Researcher: A tyrosine in a loop, between a proline and a glycine, marks this site on a DUF4488 domain-containing protein from Cytophagales.

The target is MKKTLFIICISLLSTAISYGQGQNDFSGSWMYSVTDTPYGNFYGTIILNKSGETYNGKVVNKAGKQYTLDVLRVKGNRLVFSSNVEETNSIFNCSFKGDSVLATIEVKGDKFLYKLKGKKVSGK

The starting nanobody is DVQLVESGGGLVQAGGSLRLSCAASGFTISDHQVYWGRQAPGKGREWVSGISPRSGRTAYASSVKGRFTISRDNAKNTLYLQMNNLKPEDTALYYCVKPRQGFVPPRSLKPEDYYWGQGTQVTVSS

Folding the sequences together gives this model.
Amino acid sequence: MKKTLFIICISLLSTAISYGQGQNDFSGSWMYSVTDTPYGNFYGTIILNKSGETYNGKVVNKAGKQYTLDVLRVKGNRLVFSSNVEETNSIFNCSFKGDSVLATIEVKGDKFLYKLKGKKVSGK
Amino acid sequence: DVQLVESGGGLVQAGGSLRLSCAASGFTISDHQVYWGRQAPGKGREWVSGISPRSGRTAYASSVKGRFTISRDNAKNTLYLQMNNLKPEDTALYYCVKPRQGFVPPRSLKPEDYYWGQGTQVTVSS
Repeated sequence: MKKTLFIICISLLSTAISYGQGQNDFSGSWMYSVTDTPYGNFYGTIILNKSGETYNGKVVNKAGKQYTLDVLRVKGNRLVFSSNVEETNSIFNCSFKGDSVLATIEVKGDKFLYKLKGKKVSGK
Repeated sequence: DVQLVESGGGLVQAGGSLRLSCAASGFTISDHQVYWGRQAPGKGREWVSGISPRSGRTAYASSVKGRFTISRDNAKNTLYLQMNNLKPEDTALYYCVKPRQGFVPPRSLKPEDYYWGQGTQVTVSS
């Protein structure tokens, strides 16, 4: 094999190894905040586990109460789920970028979109 | 020191209107969660209305939606509750409340989690 091809293959393998883990894998624990609402501030953790070609998981609020989540759609860096977190029927439209997530929250019976910011918990 | 002083209560006939005020000191109302709460005789404390700190978005308990309007005057550091079409079931001691910390569960007013004013009485006669 030519030395130039061998060097390119090594570089591509290193780049592929660097990019091959964690790409479009939203698994982990994501600490979130929802602020600037008329109801107060809400904090907790979104926990996602990859299961085949989809996800399962839960939302855990600051008090430790757990809520199921139902994944409705996964496309690219976006994941949409529903949950009854904080006893409120909500749809979370999440956009993931590295260790950050931003989401809009649609609450049944409310015309406003709320904003969620989240960060992946280290080591999860 | 956080202080909340409510005023504007009184006796009013059903269908009437009142405007409550809450003068706040020791904090800036546009930087913090602030609510109206109430306690009817023999009942627990109930969340009535809230306003978001920065965006000024409002929310109301279902029992008052369409009749009550929350607002604030940031220059006066004062919260308001305009109450229209009052009903006898609106009879209560009305409180201006501020969470003691930057996060609070939304639909329960546990007394230990808030700074409370002394309240202003609203009595609605039939």

Numbering runs sequentially along each chain, with no antibody scheme. How does the nanobody sit?

Modeller: The structures are models, so every effect on binding is a prediction, not a measurement. That tyrosine, target Y39, meets the nanobody's Y35, W47, A59 and P106. CDR2 lies along target D36 to P38 and reaches F112, while CDR3 meets N41 to Y43. Mutations always name nanobody residues, and their partners belong to the target. Each mutant is built on and compared with the incumbent, the best design so far.

Researcher: What about G50R, T58S and P106V? G50 and T58 in CDR2 graze P38, and P106 in CDR3 rests against Y39 and F42.

Modeller: Predicted affinity is far lower, and no reliable pose emerges. Arginine may not fit where glycine sat beside P38, but the three mutations cannot be separated.

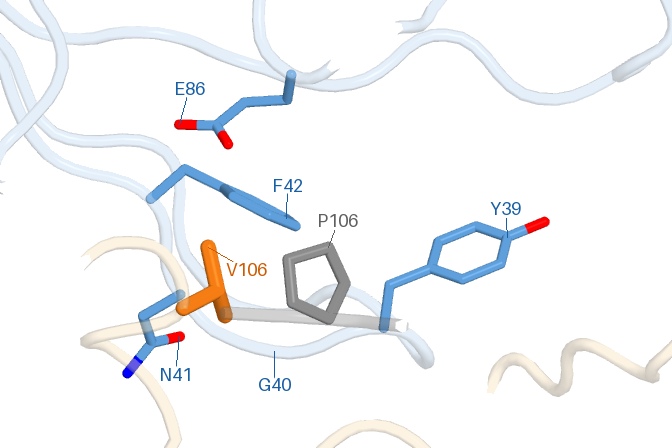
P106V overlaid on the earlier pose near Y39 and F42, with the old side chain gray, the new one orange and target residues blue. The close-ups each come from a single predicted structure, whose polar contacts are dashed; the description keeps to bonds found in a majority of the models.

Researcher: And Y35V, F103S and P106V? Y35 in CDR1 lies against Y39 and hydrogen-bonds to its backbone, F103 in CDR3 contacts Y43 and K62, and P106 contacts Y39 and F42.

Modeller: It ranks about the same, so the starting design stays. V35 only brushes P38, S103 keeps both partners, and V106 keeps Y39. The contacts don't explain why the losses cost so little. P106V is tolerated here, which casts suspicion on the previous mutant's CDR2 mutations.

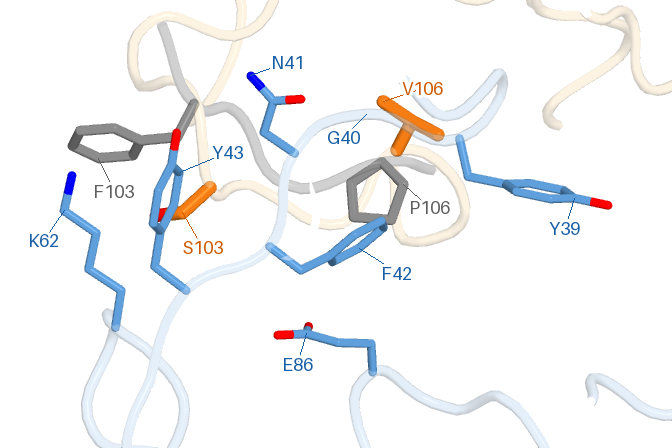
F103S and P106V with target Y39, F42, Y43 and K62.

Researcher: In CDR2, S52 sits against D36, T37 and P38, and A59 against P38 and Y39. What do S52T and A59L do?

Modeller: Computed binding goes down sharply, with no dependable placement. Both add bulk where small residues meet the target loop, so crowding is plausible.

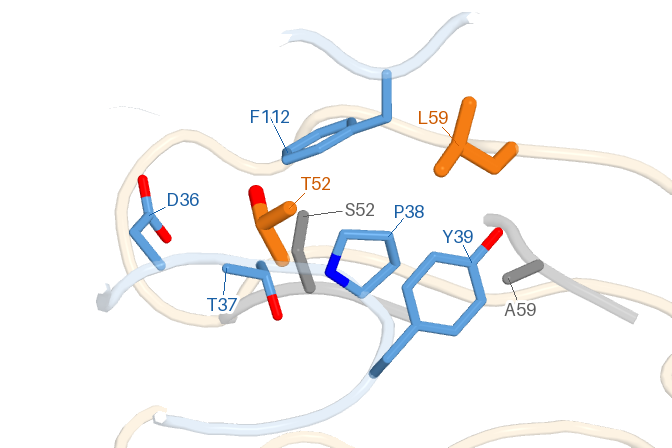
S52T and A59L beside target D36 to Y39.

Researcher: How about P53E with P106W? P53 in CDR2 touches D36, and P106 touches Y39 and F42.

Modeller: Predicted affinity increases, making this the incumbent. W106 meets the same two aromatics, probably offering them more surface. E53 hydrogen-bonds to the D36 backbone, though it brings like charges together. The nanobody also gains hydrogen bonds from Q33 to N41, and from S52 and R57 to D36. Neither mutation can take sole credit.

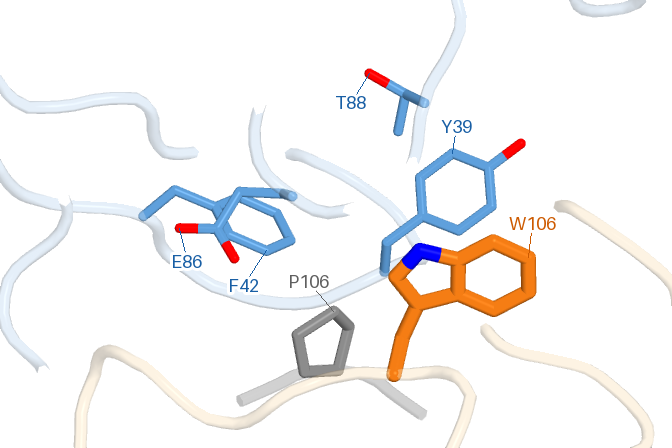
P106W among target Y39, F42, E86 and T88.

Researcher: Take Y35V, G50V and F103W. Y35 now bonds to the Y39 and G40 backbone, G50 skims P38, and F103 contacts F42, N61, K62 and E86.

Modeller: The mutant ranks far lower and has no trustworthy pose. Y35V was tolerated earlier, so added bulk at 50 or 103 is suspect, although the background has changed.

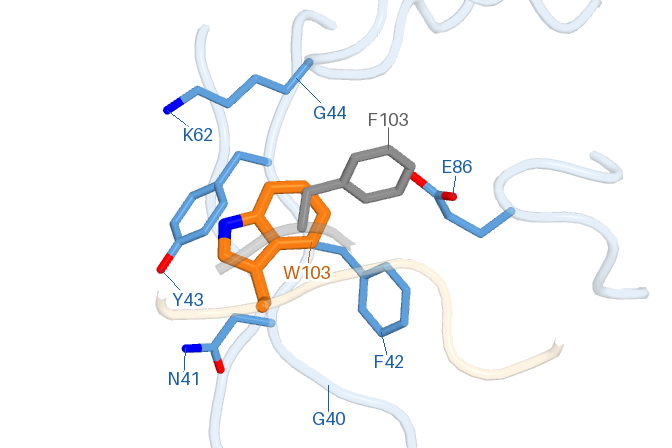
F103W overlaid on the earlier pose near target F42, K62 and E86.

Researcher: What of G50M and S52G? G50 is just within reach of P38, while S52 lines D36 to P38 and hydrogen-bonds to D36.

Modeller: The pair is predicted to impair binding severely, leaving the placement uncertain. Methionine may crowd P38, and glycine at 52 removes a contacting side chain and may loosen CDR2.

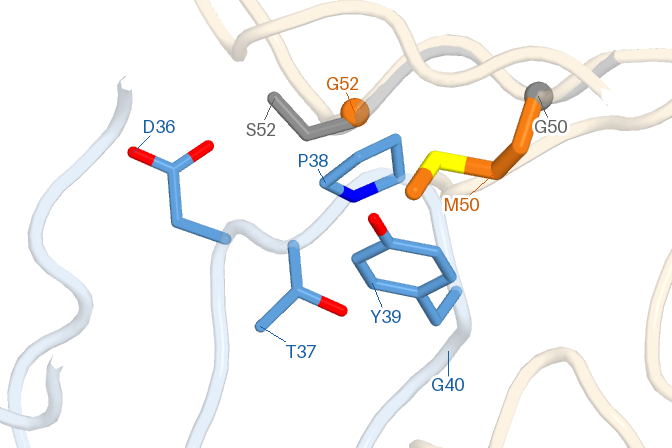
S52G and G50M overlaid on the earlier pose beside target D36 to G40.

Researcher: Consider Y35F, S55W and T58D. Y35 bonds to the loop backbone, S55 in CDR2 bonds to D36 through backbone and side chain, and T58 grazes P38 and F112.

Modeller: Predicted affinity decreases greatly, and the model settles on no pose. All three remove a hydroxyl, and two of those made hydrogen bonds to the target. Tryptophan may also be too large beside D36.

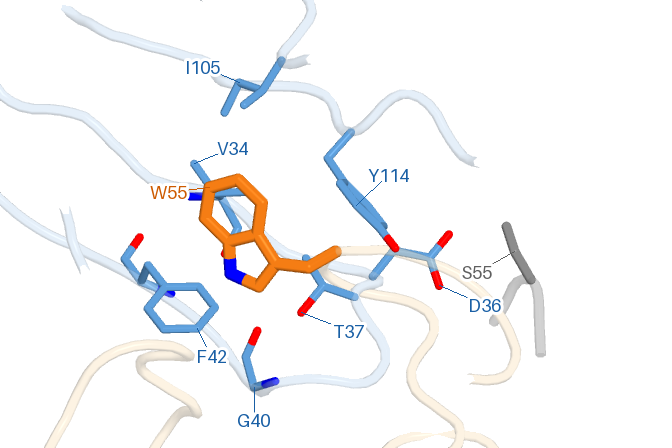
S55W overlaid on the earlier pose near target D36 and T37.

Researcher: And G50E, I51F and A59T, all in CDR2? G50 and I51 brush P38, and A59 rests against P38 and Y39.

Modeller: This ranks much lower, without a credible complex. Every side chain grows, and glutamate may bury a charge beside the proline, but no single cause is isolated.

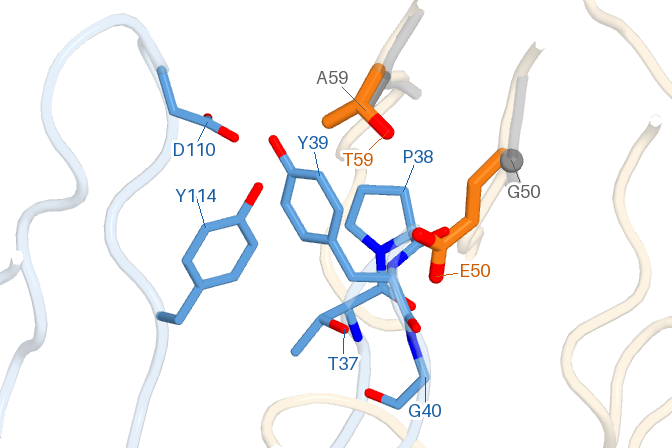
A59T and G50E overlaid on the earlier pose near target P38 and Y39.

Researcher: What happens with G50V and W106F? G50 hardly reaches P38, and W106 lies against Y39 and F42.

Modeller: Computed binding goes down a long way. V50 presses against P38, and F106 only skims Y39. The nanobody's Y35 loses its hold on Y39, and its Q33 trades a bond to N41 for one to the P38 backbone. Valine may displace the loop while the smaller ring covers less of it, so a new contact need not be a gain.

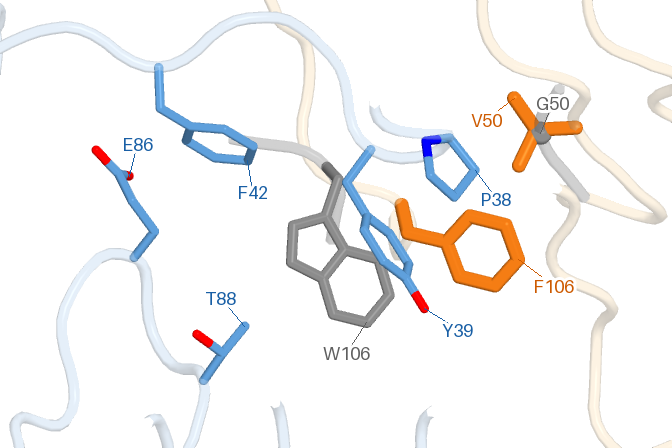
W106F and G50V with target P38, Y39 and F42.

Researcher: Suppose G50L, G56W and F103I. In CDR2 the glycines graze P38 and D36 respectively, and F103 meets F42, N61, K62 and E86.

Modeller: Predicted affinity is much lower, and the pose is unresolved. Replacing glycines adds bulk and restricts the backbone. Every substitution at 50 so far accompanies a large drop, suggesting little room there, though none comes alone.

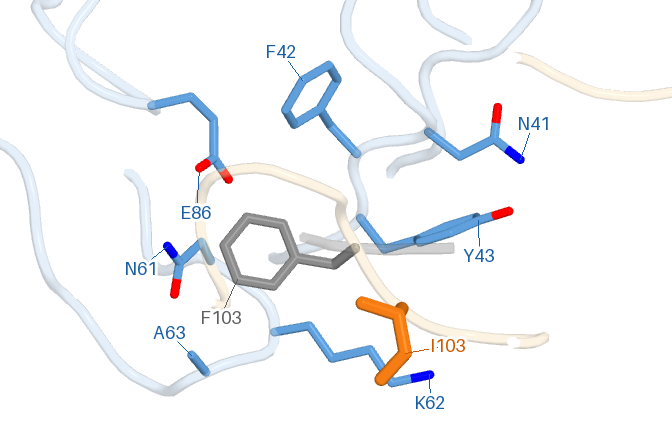
F103I overlaid on the earlier pose near target F42, N61, K62 and E86.

Researcher: How do T58M and W106S fare? T58 lightly touches P38 and F112, and W106 covers Y39 and F42.

Modeller: The mutant ranks lower. S106 has no lasting contact, and M58 just brushes P38. The nanobody's V104 picks up K62 and its P105 picks up G40 and N41, but its R57 loses D36 and Y114. Losing the large ring probably matters. The drop is milder than with G50V and W106F, which further implicates G50V.

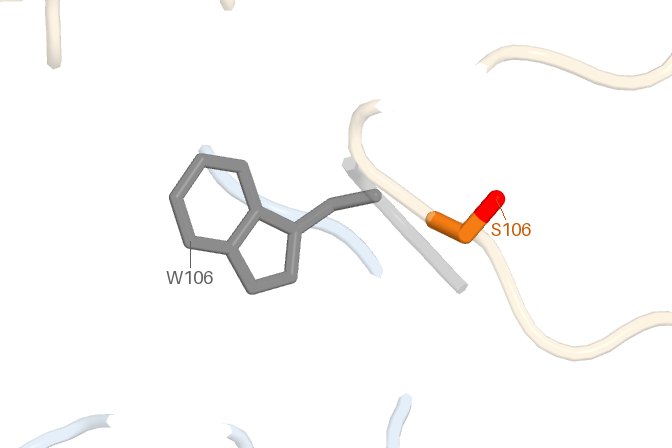
W106S, with the old binder laid onto the new pose and no target residue near enough to draw.

Researcher: What about R57K, V104G and P105V? R57 in CDR2 makes a salt bridge and a hydrogen bond with D36 and leans on F112 and Y114. In CDR3, V104 grazes Y39 and N41, and P105 has no regular partner.

Modeller: Computed binding goes up, and this becomes the incumbent. K57 gives up D36 but keeps both aromatics and bonds to the L113 backbone. G104 bonds backbone to backbone with N41, and V105 skims Y39. The nanobody's G102 gains a bond to N41 and its Q33 one to T37, while its Y35 loses G40 and its F103 loses F42. A more flexible CDR3 may settle better against N41, though the credit is shared.

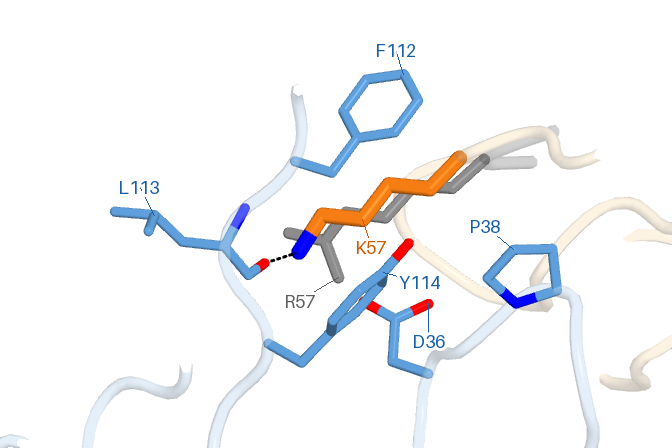
R57K with target D36, F112, L113 and Y114.

Researcher: And Q33V, S52A and F103S? Q33 in CDR1 bonds to N41 and the T37 and G40 backbone, S52 bonds to D36 and lines the loop, and F103 now rests on Y43.

Modeller: Together they are predicted to improve binding, and all three carry forward. V33 fits against P38 and G40, A52 retains contact with D36 to P38, and S103 touches N41 and bonds to its backbone. Nanobody framework residue K65 gains a bond to the G109 backbone. Snug nonpolar contact may outweigh the lost hydrogen bonds, since polar groups must shed water to bind.

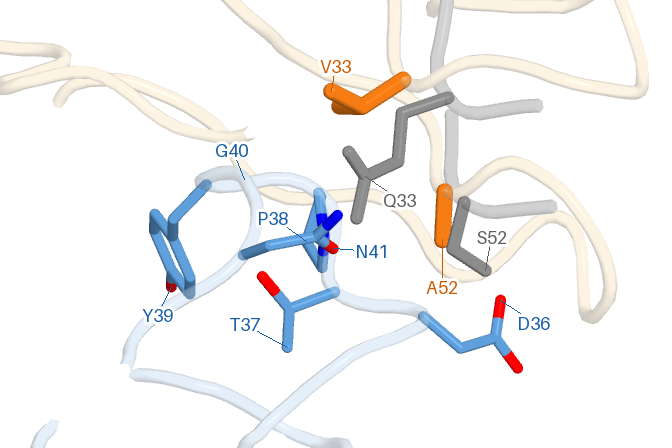
Q33V and S52A along target D36 to N41.

Researcher: What do Y35V and S103L do? Y35 lies against Y39 and S103 against N41, each bonding to its partner's backbone.

Modeller: Predicted affinity decreases steeply. V35 merely grazes P38, and L103 grazes N41 and K62, so both bonds go. The nanobody's V33 and A52 lose P38, and its W106 loses F42. Since Y35V was tolerated alongside serine at 103 earlier, leucine may be responsible, or this design may depend more on Y35.

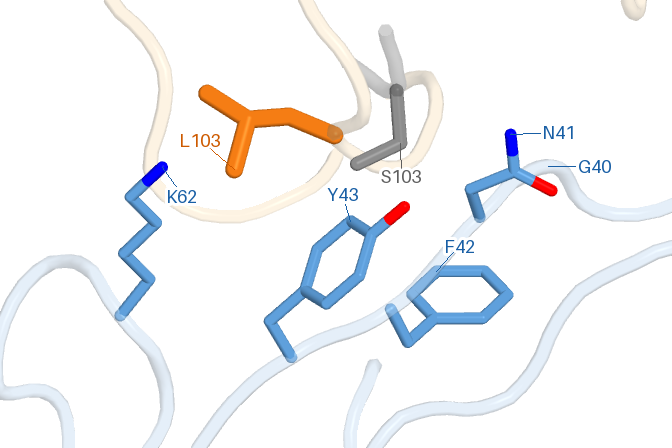
S103L near target N41 and K62.

Researcher: Consider Y35N with E53D. Y35 holds Y39, and E53 bonds to the D36 backbone despite their like charges.

Modeller: It ranks far lower. N35 only brushes P38 and Y39, and D53 keeps the like-charge approach without the bond. The nanobody's V33 slips off P38, and its S103 has less contact with N41. The shorter side chains may simply fail to reach.

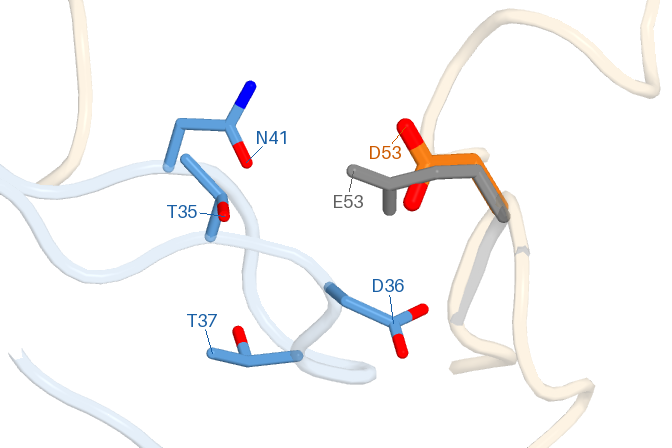
E53D beside target T35, D36 and T37.

Researcher: How about I51V, A52V and E53K? I51 skims P38, A52 lines D36 to P38, and E53 bonds to D36.

Modeller: Computed binding goes down heavily, with no convincing pose. Lysine ought to suit an aspartate, but any benefit is hidden. Valine at 52, like threonine earlier, branches close to the backbone and may crowd the loop.

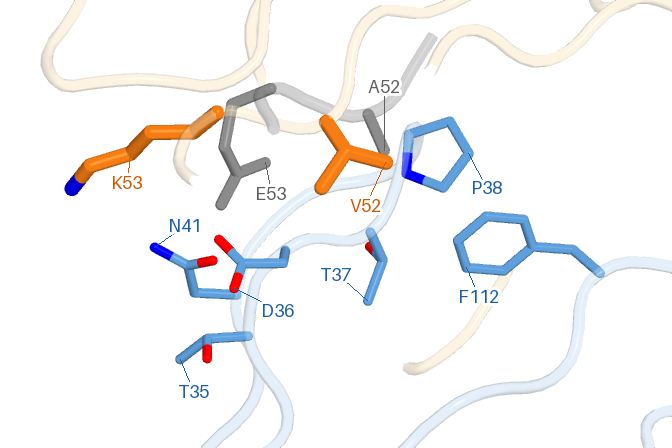
A52V and E53K near target D36, T37 and P38.

Researcher: And E53N, K57I and T58Y? E53 bonds to D36, K57 lies along F112 and Y114 and bonds to L113, and T58 grazes P38, D110, F112 and Y114.

Modeller: These are predicted to impair binding greatly. N53 scarcely reaches D36, I57 contacts P38, F112 and Y114 without the L113 bond, and Y58 meets F112. The added nonpolar contact apparently cannot replace two bonds to the target backbone.

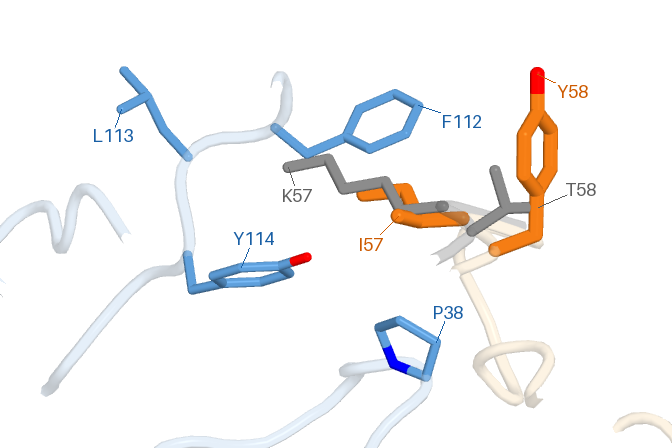
K57I and T58Y with target P38, F112, L113 and Y114.

Researcher: What of Y35L, G50V and S103N? Y35 bonds to Y39, G50 brushes P38, and S103 bonds to N41.

Modeller: Predicted affinity is far lower, and no pose is dependable. Leucine cannot make the tyrosine's hydrogen bond, and valine again fills the space by P38. Asparagine's effect is unresolved.

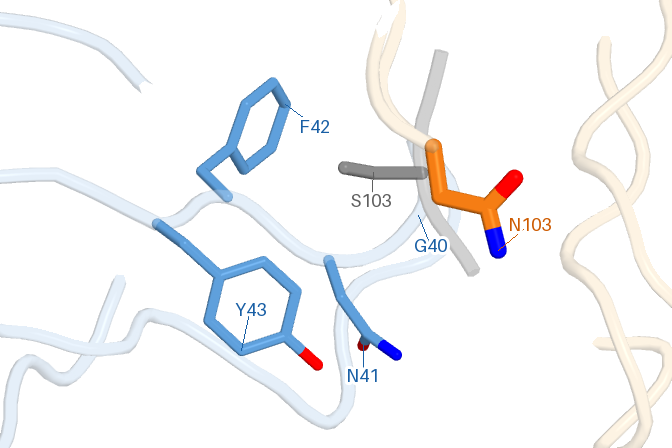
S103N near target G40, N41 and F42.

Researcher: Which design is best overall?

Modeller: The one carrying Q33V, S52A, P53E, R57K, F103S, V104G, P105V and P106W. It ranks far higher than the start, with a confidently modelled interface.

Its sequence is DVQLVESGGGLVQAGGSLRLSCAASGFTISDHVVYWGRQAPGKGREWVSGIAERSGKTAYASSVKGRFTISRDNAKNTLYLQMNNLKPEDTALYYCVKPRQGSGVWRSLKPEDYYWGQGTQVTVSS

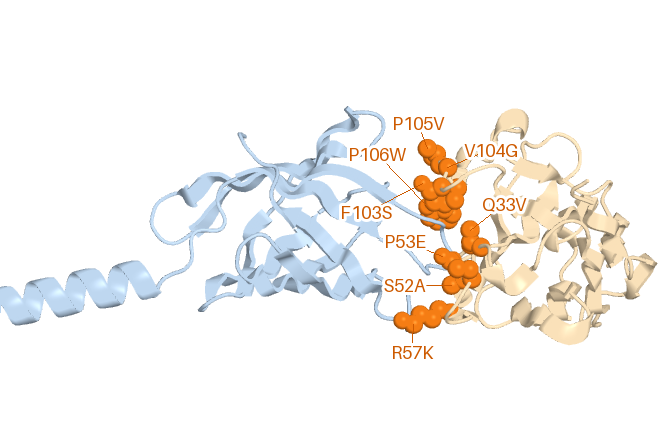
The final complex, with the target pale blue, the binder pale orange and side chains that differ from the start as orange spheres.

Researcher: So what does this target want?

Modeller: The predictions favor a close fit around its D36 to N41 loop. Target Y39 takes aromatic neighbors from the nanobody: Y35, which also bonds to its backbone, W47, and W106, which reaches F42 and T88 too. Target P38 suits small residues, namely the nanobody's V33, G50, A52 and A59.

Hydrogen bonds surround that core. The nanobody's E53, R54 backbone and S55 engage target D36, and its S103, beside a flexible G104, engages N41. Its K57 offers a long chain to F112 and Y114 and an amine to the L113 backbone.

The predictions disfavor any side chain at nanobody position 50, branching at 52, extra bulk at 59, and shortening 53 or 106. Replacing Y35 is risky, though it was tolerated once. These mutations all came in groups, so each preference remains an inference.